# Substitutions in a nanobody against a Stenotrophomonas ExbD/TolR family protein

The target was an ExbD/TolR family protein from Stenotrophomonas, possibly a single domain of it.

Target sequence: DRPDPPPPIELRLDASSQLSWDGQPMAIGDLQSRLQAQASEHAGNLPELRISTDPSAEYDGMAKILAAAEATGMQRIAFVQ

Starting nanobody, numbered sequentially along the chain: QVQLVESGGGLVQAGDSLRLSCAASGRTFSTYSIGWFRQALGKEREFVAVIFSRGDSTYYTDSVKGRFTISRDNAKNTVYLQMNSLKPEDTAVYYCARLSPSGYGSGSSGDPFDYWGQGTQVTVSS

Here is the predicted structure of the unmutated complex.
Amino acid sequence: DRPDPPPPIELRLDASSQLSWDGQPMAIGDLQSRLQAQASEHAGNLPELRISTDPSAEYDGMAKILAAAEATGMQRIAFVQ
Amino acid sequence: QVQLVESGGGLVQAGDSLRLSCAASGRTFSTYSIGWFRQALGKEREFVAVIFSRGDSTYYTDSVKGRFTISRDNAKNTVYLQMNSLKPEDTAVYYCARLSPSGYGSGSSGDPFDYWGQGTQVTVSS
């Protein structure tokens, strides 16, 4: 059987440019490894990344999220604002 | 080697529209996210917009949201920035840049964008 699609991953950069994953704080430097684990676990059925960014957050945080997504083969991204 | 060349800048009046182009030579944009930045005289370079390498996902800084549209034509290996309802505050040199494909968040130093064009001047008179 093909597995059900995994739930989307909610990534948020708050006004202080702090990253959270599904509401739990994490270091942005760990993001690529964590996404790589998702890509390995769900090959062929990767989750969507839903990215919300506080307008006060610096662009480099959003850029690092995009770079991690590209490096790990993520296919679907939605910017939620 | 990736070379990015901006074009389409010029002198316009407030309220006008202008379309900037970012063309790559020798490589396709289909594998890269491309961003637009601008730098006004005497100010720090600031982010304007980015388009994700896959699909049509785009993100804009608040001051241009609703007025600027970033788009990609992969057949022409070109990314565009359509700038509508221009204001004098939009006056700047505009740069396009490629997001680094190597992609480690931890251990990276410096800007995540690794290749930059030389810029095109946009001047909006009141």

All structures and outcomes here were computed, and none was tested experimentally.

## Leu99Met/Tyr104Asn

The CDR3 variant Leu99Met/Tyr104Asn was predicted to bind far worse than the starting design. Leu99 had rested on the target's helical Ala63, Leu66 and Ala67, whereas the longer methionine touched Leu66 and Glu70. The pose shifted, costing the binder's Ser33 its backbone hydrogen bond to Glu70. Position 104 made no steady contact in either form, so branched leucine's fit against the small alanines may have been what mattered.

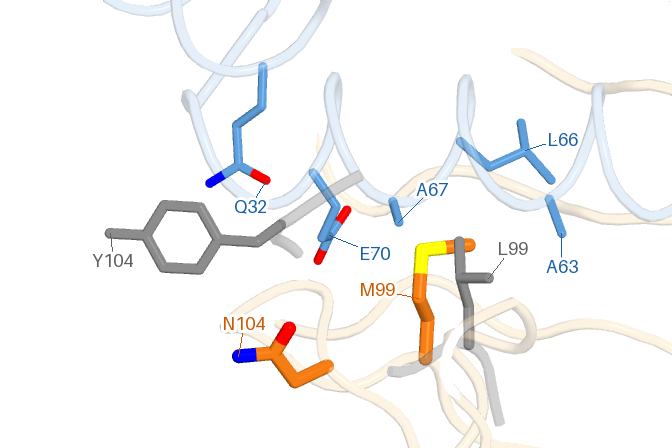
Leu99Met/Tyr104Asn near target Ala63, Leu66, Ala67 and Glu70, with old side chains gray, new ones orange and target residues blue. Each close-up shows one of several predicted models, with close polar atoms joined by dashes; the text follows the consensus of the predictions, so the two can differ.

## Ser33Lys/Asp111Trp

Ser33Lys/Asp111Trp was predicted to diminish binding severely, and the complex could not be modelled reliably. Ser33 in CDR1 had hydrogen-bonded to target Glu70 through both backbone and side chain, while Asp111 in CDR3 had grazed target Tyr59. Lysine complemented the glutamate in charge but was perhaps too long to replace serine; the bulky tryptophan was equally suspect.

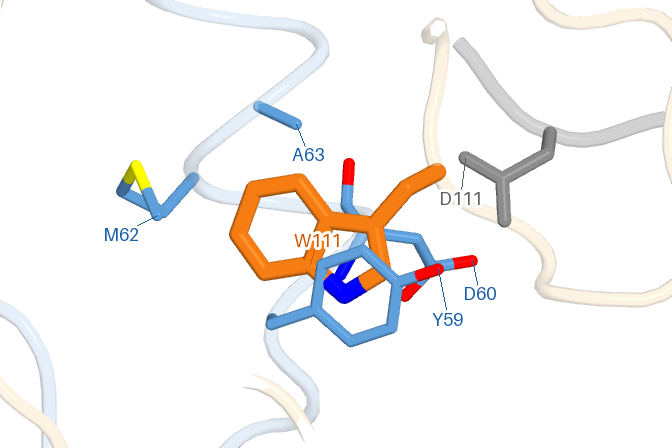
Asp111Trp laid onto the earlier pose, near target Tyr59, Asp60, Met62 and Ala63.

## Gly105Thr/Asp111Arg

Gly105Thr/Asp111Arg, both in CDR3, was expected to hurt greatly. Thr105 brushed target Gln32, where glycine had made no steady contact, and Arg111 left target Tyr59. The loop gained hydrogen bonds to target Gln32 and Ile28, but in CDR2, Val50 lost target Met62 and Phe52 lost Ala69 and Glu70. The new polar contacts apparently did not repay that packing.

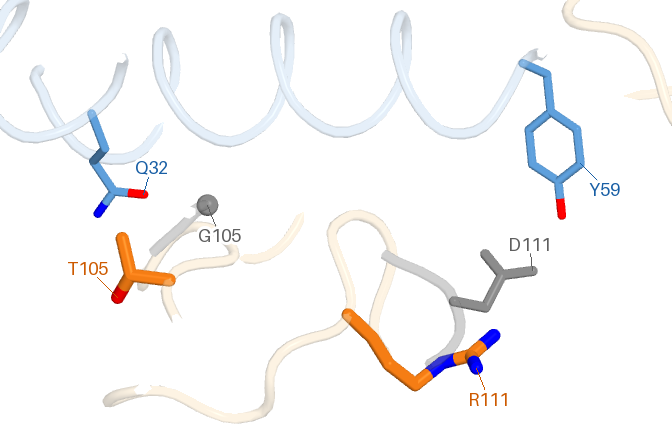
Gly105Thr/Asp111Arg with target Gln32 and Tyr59.

## Ser33Thr/Arg54Leu

With Ser33Thr/Arg54Leu, the nanobody was predicted to bind much worse and had no dependable placement. Arg54 in CDR2 had lain against the target's loop residues Gly73 and Gln75 and hydrogen-bonded to the Met74 backbone, a bond that leucine's side chain could not make. Threonine retained a hydroxyl, though its extra methyl may have crowded the site beside target Glu70.

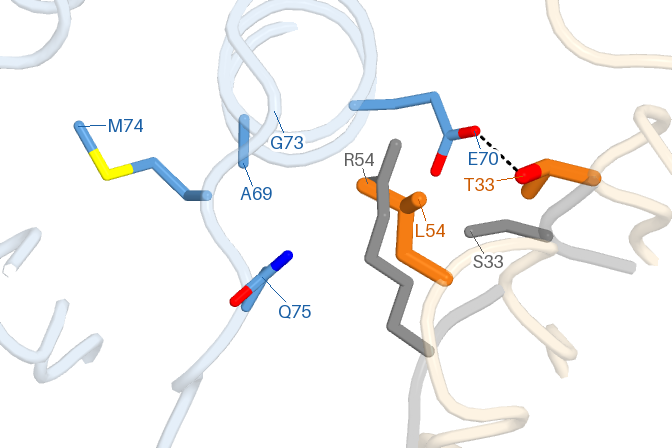
Ser33Thr/Arg54Leu beside target Glu70, Gly73, Met74 and Gln75.

## Tyr32Arg/Ser100Gly

Tyr32Arg/Ser100Gly was predicted to boost binding and replaced the starting design as the incumbent. The contacts did not explain why: position 32 in CDR1 only skimmed target Glu70 before and after, as did position 100 in CDR3 with Ala67, and the binder's Phe113 lost its packing on Ala63. A positive charge near the glutamate or a freer loop backbone might have contributed.

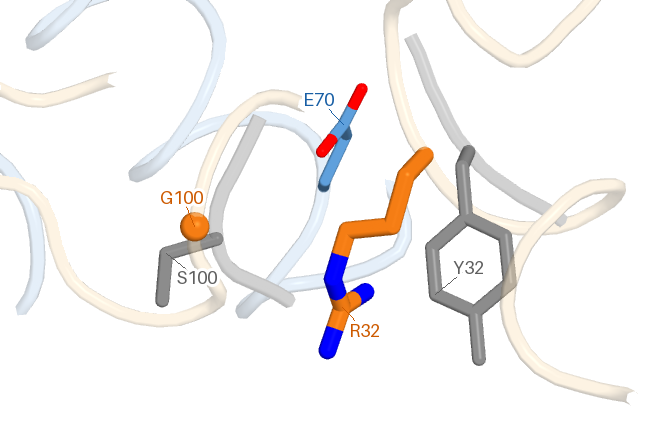
Tyr32Arg/Ser100Gly with target Glu70.

## Tyr104Ser/Phe113Tyr

Tyr104Ser/Phe113Tyr was predicted to be harmful. In the new incumbent, Tyr104 lay against target Lys64 and hydrogen-bonded to its backbone; the short serine did neither. At CDR3 position 113, tyrosine packed on target Tyr59 just as phenylalanine had. The lost reach at 104 was therefore the likelier cause, although the binder's Arg54 also slipped off target Gly73.

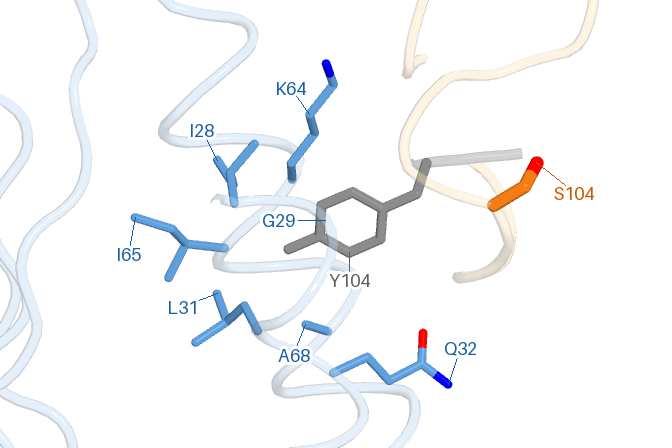
Tyr104Ser near target residues including Gln32, Lys64 and Ala68.

## Ser53Val/Arg54Leu

A steep fall in binding was predicted for Ser53Val/Arg54Leu, which yielded no trustworthy complex. Ser53 in CDR2 had hydrogen-bonded to target Glu70, and Arg54 to the Met74 backbone. Both replacements were pure hydrocarbon and could have left these polar groups without partners. Arg54Leu had again accompanied a large loss, though never on its own.

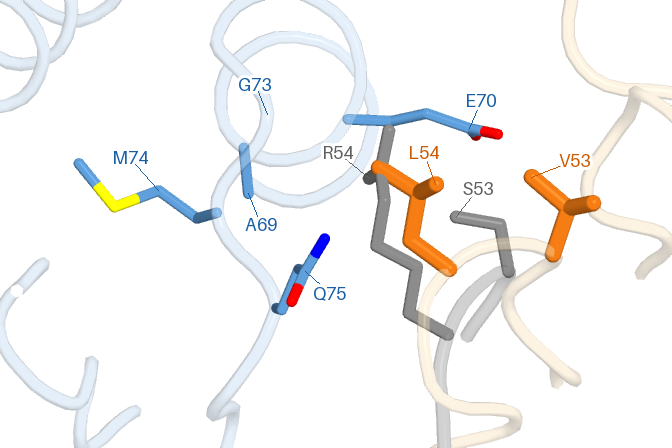
Ser53Val/Arg54Leu beside target Glu70, Gly73, Met74 and Gln75.

## Tyr59Lys/Pro112Ser

Tyr59Lys/Pro112Ser was predicted to bind better and became the incumbent, retaining Arg32 and Gly100. In CDR2, lysine gave up tyrosine's contact with target Thr53 but still packed on Met62 and Phe79, presumably through its hydrocarbon stem. In CDR3, Pro112 had simply rested on target Asp60 and Ala63. Serine brought a hydroxyl and the backbone NH that proline lacks, and hydrogen-bonded to Asp60 through side chain and backbone. This plausibly outweighed the new proximity of the binder's Asp111 to the like-charged Asp60.

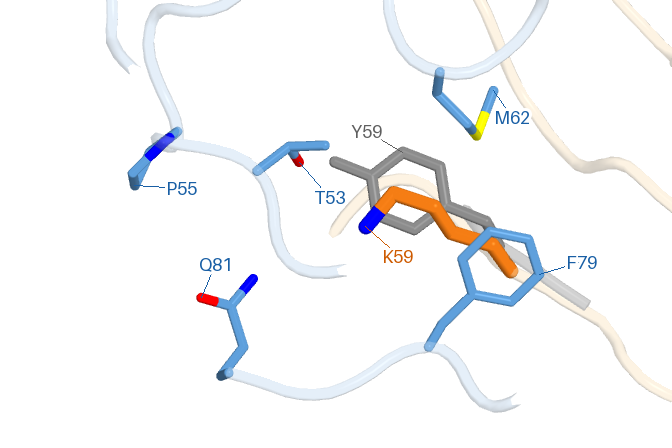
Tyr59Lys with target Thr53, Pro55, Met62, Phe79 and Gln81.

## Ser33Trp/Phe113Asn

Ser33Trp/Phe113Asn was predicted to be very harmful, leaving the binding geometry uncertain. Tryptophan put a large ring system where a small hydroxyl had met target Glu70. Asparagine removed the ring that had covered target Tyr59 and Ala63 in the incumbent. Crowding at one site, lost hydrophobic contact at the other, or both could have been responsible.

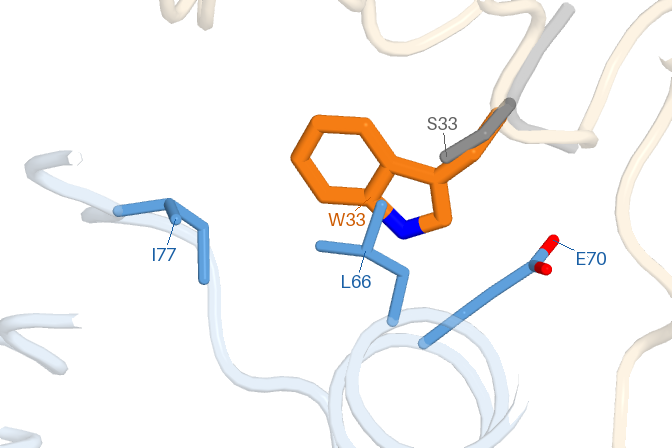
Ser33Trp near target Leu66, Glu70 and Ile77.

## Gly105Tyr/Asp111Asn

Gly105Tyr/Asp111Asn was expected to hurt badly, and no convincing complex emerged. The incumbent's Asp111 hydrogen-bonded to target Tyr59 while sitting near Asp60. Asparagine should have eased that repulsion, but is a weaker hydrogen-bond acceptor. Gly105 had only brushed target Lys64, so tyrosine there may have acted through the shape of the loop.

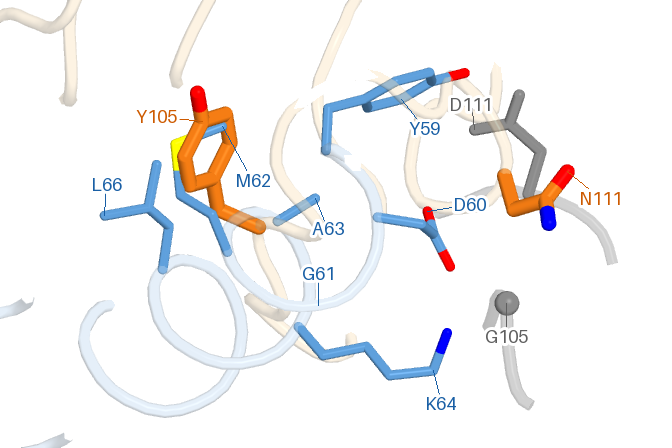
Gly105Tyr/Asp111Asn laid onto the earlier pose, near target Tyr59, Asp60 and Lys64.

## Ser53Ala/Gly105Glu

The variant Ser53Ala/Gly105Glu was predicted to bind far worse and could not be placed with confidence. Alanine removed the hydroxyl that had engaged target Glu70. Glutamate offered a charge complementary to nearby target Lys64, to no evident benefit, perhaps because CDR3 needed glycine's unusual backbone freedom at 105.

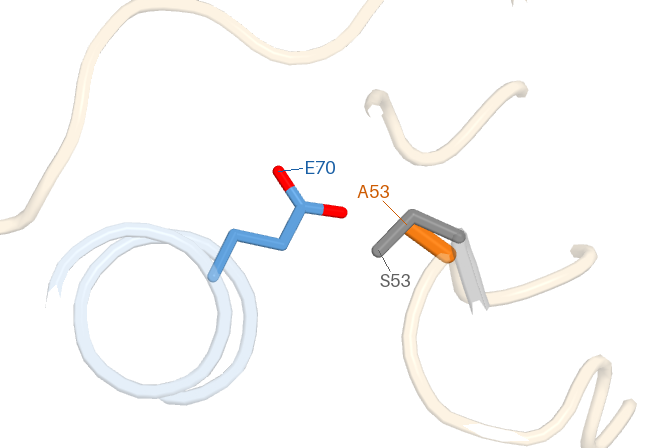
Ser53Ala laid onto the earlier pose beside target Glu70.

## Phe52Ile/Pro101Leu

Phe52Ile/Pro101Leu was predicted to diminish binding sharply. The Phe52 ring had spanned target Leu66, Ala69, Glu70 and Ile77; isoleucine kept Leu66 and Ile77 but traded the others for Phe79. The binder's Ser57 likewise moved its hydrogen bond from the Ile77 backbone to that of Phe79, suggesting that CDR2 had slid along the strand. Leu101 in CDR3 reached target Glu70 and Ala71, where proline had only grazed Ala67, but this apparently could not compensate.

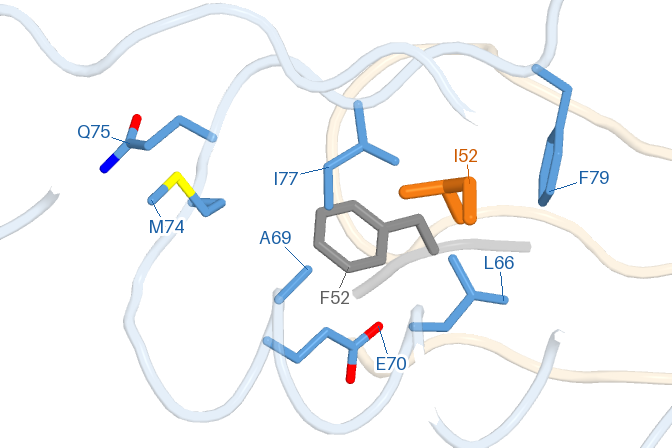
Phe52Ile among target Leu66, Ala69, Glu70, Ile77 and Phe79.

## Asp111Gly/Ser112Leu

For Asp111Gly/Ser112Leu, a large drop in binding was predicted, with no reliable arrangement of the partners. The substitutions removed the side chains that had hydrogen-bonded to target Tyr59 and Asp60, respectively. Leucine still had a backbone NH, but its nonpolar bulk was probably a poor neighbor for the aspartate.

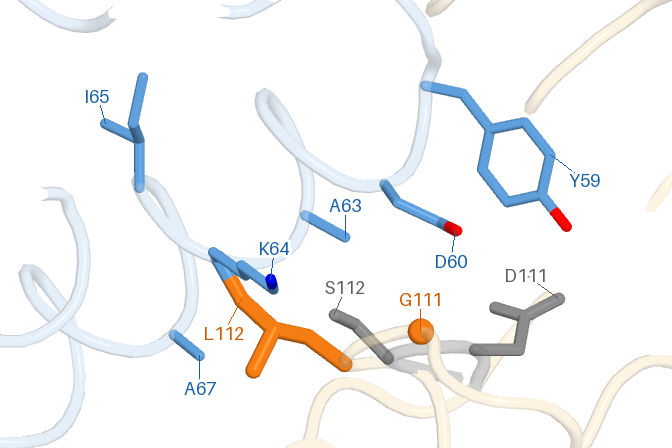
Asp111Gly/Ser112Leu near target Tyr59, Asp60 and Ala63.

## Thr58Ile/Gly100Leu

Thr58Ile/Gly100Leu was predicted to be strongly harmful. Position 58 in CDR2 merely skimmed target Phe79 before and after, as did position 100 with Ala67. The binder's Arg54 even gained a hydrogen bond to the target's Glu70 backbone, and Asp111 no longer sat close to Asp60. The contacts thus left the loss unexplained; the branched side chains may have strained their own loops.

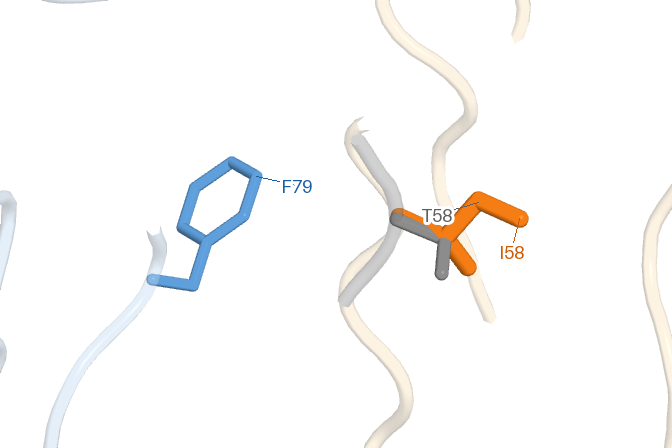
Thr58Ile beside target Phe79.

## Ser33Lys/Asp111Asn

Ser33Lys/Asp111Asn was expected to hurt severely and gave no credible binding mode. On charge alone it looked attractive, placing a cation near target Glu70 and removing an anion near Asp60. The result suggested that the close hydrogen bonds from Ser33 to target Glu70, from Asp111 to target Tyr59, or both, mattered more than charge matching.

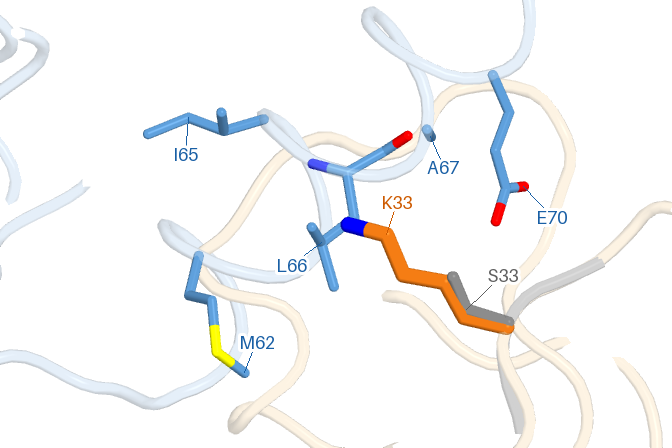
Ser33Lys laid onto the earlier pose, near target Leu66, Ala67 and Glu70.

## Ser53Trp/Lys59Tyr

Ser53Trp/Lys59Tyr was predicted to bind worse. Tryptophan packed on target Glu70 without serine's hydrogen bond, and the neighboring Phe52 lost its contact with that glutamate. The restored tyrosine kept target Met62 and Phe79 and hydrogen-bonded to Thr53. Since the complex held together, the Ser53 hydroxyl seemed useful but not indispensable.

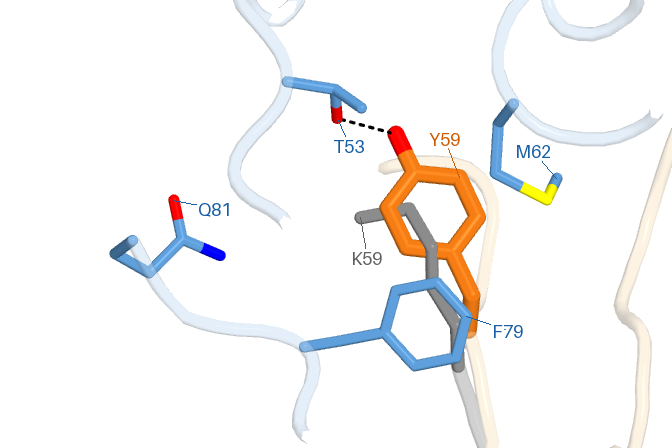
Lys59Tyr with target Thr53, Met62, Phe79 and Gln81.

## Ser57Asp/Thr58Ile

Ser57Asp/Thr58Ile was predicted to diminish binding greatly, and its position on the target remained unresolved. Ser57 had packed on target Ile77 and hydrogen-bonded to its backbone. Aspartate could not donate such a bond from its side chain and would have brought charge to a hydrophobic strand. Thr58 had hardly touched target Phe79, but isoleucine there had already accompanied a large loss.

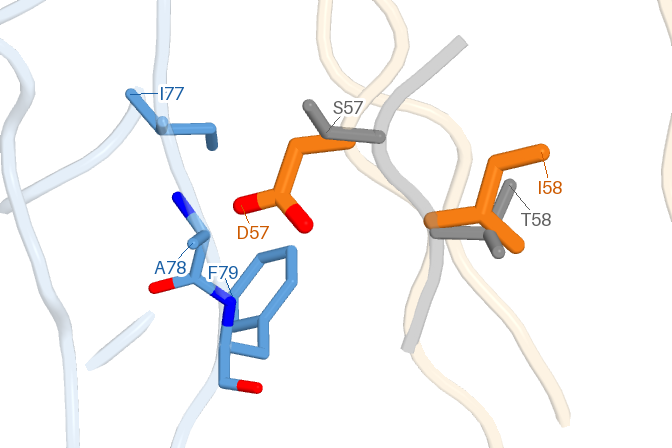
Ser57Asp/Thr58Ile laid onto the earlier pose, along target Ile77, Ala78 and Phe79.

## Ser57Gly/Gly105Ile

Ser57Gly/Gly105Ile was predicted to bind much worse, again without a well-defined complex. Glycine removed the hydroxyl beside target Ile77, while isoleucine put a conformationally restrictive residue in CDR3 near target Lys64. Either could have unsettled its loop.

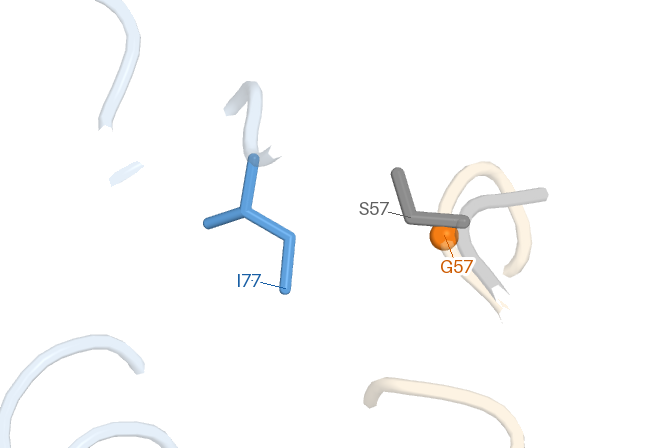
Ser57Gly laid onto the earlier pose beside target Ile77.

## What the predictions favored

The best design carried Tyr32Arg/Tyr59Lys/Ser100Gly/Pro112Ser. It had a confidently modelled interface and was predicted to bind far better than the start.

Final sequence: QVQLVESGGGLVQAGDSLRLSCAASGRTFSTRSIGWFRQALGKEREFVAVIFSRGDSTKYTDSVKGRFTISRDNAKNTVYLQMNSLKPEDTAVYYCARLGPSGYGSGSSGDSFDYWGQGTQVTVSS

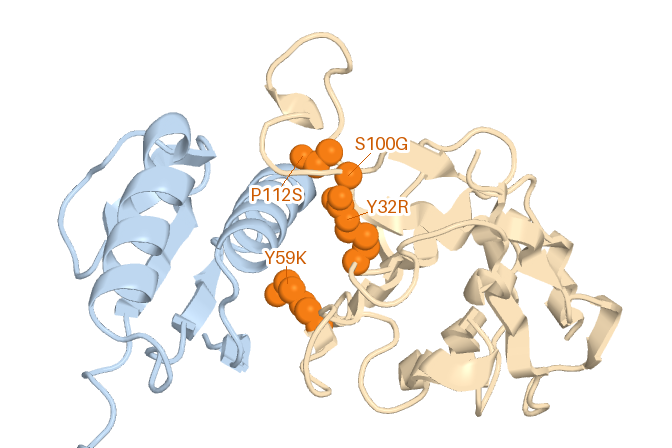
The final complex, with the target pale blue, the binder pale orange and side chains that differ from the start as orange spheres.

Because substitutions came in pairs, preferences at single positions remained inferences. The predictions favored hydrophobic cover for the target's helix and adjoining strand. The binder's aromatic Phe37, Phe47 and Phe113 met target Tyr59, Val50 lay on Met62 and Leu66, and branched Leu99 fitted Ala63, Leu66 and Ala67. The broad Phe52 ring bridged Leu66 and Ile77, while binder position 59 reached Met62 and Phe79 with either lysine or tyrosine.

Around this core, the predictions favored well-placed hydrogen bonds: small serines at 33 and 53 for target Glu70, at 57 for the Ile77 backbone, at 102 for Gln32 and at 112 for Asp60, with long Arg54 for the Met74 backbone and Asp111 for target Tyr59. They weighed against bulky or nonpolar replacements for those partners, against substitutions that offered only charge matching, and against isoleucine at 58, leucine at 100 or the loss of Gly105, even though those positions scarcely touched the target.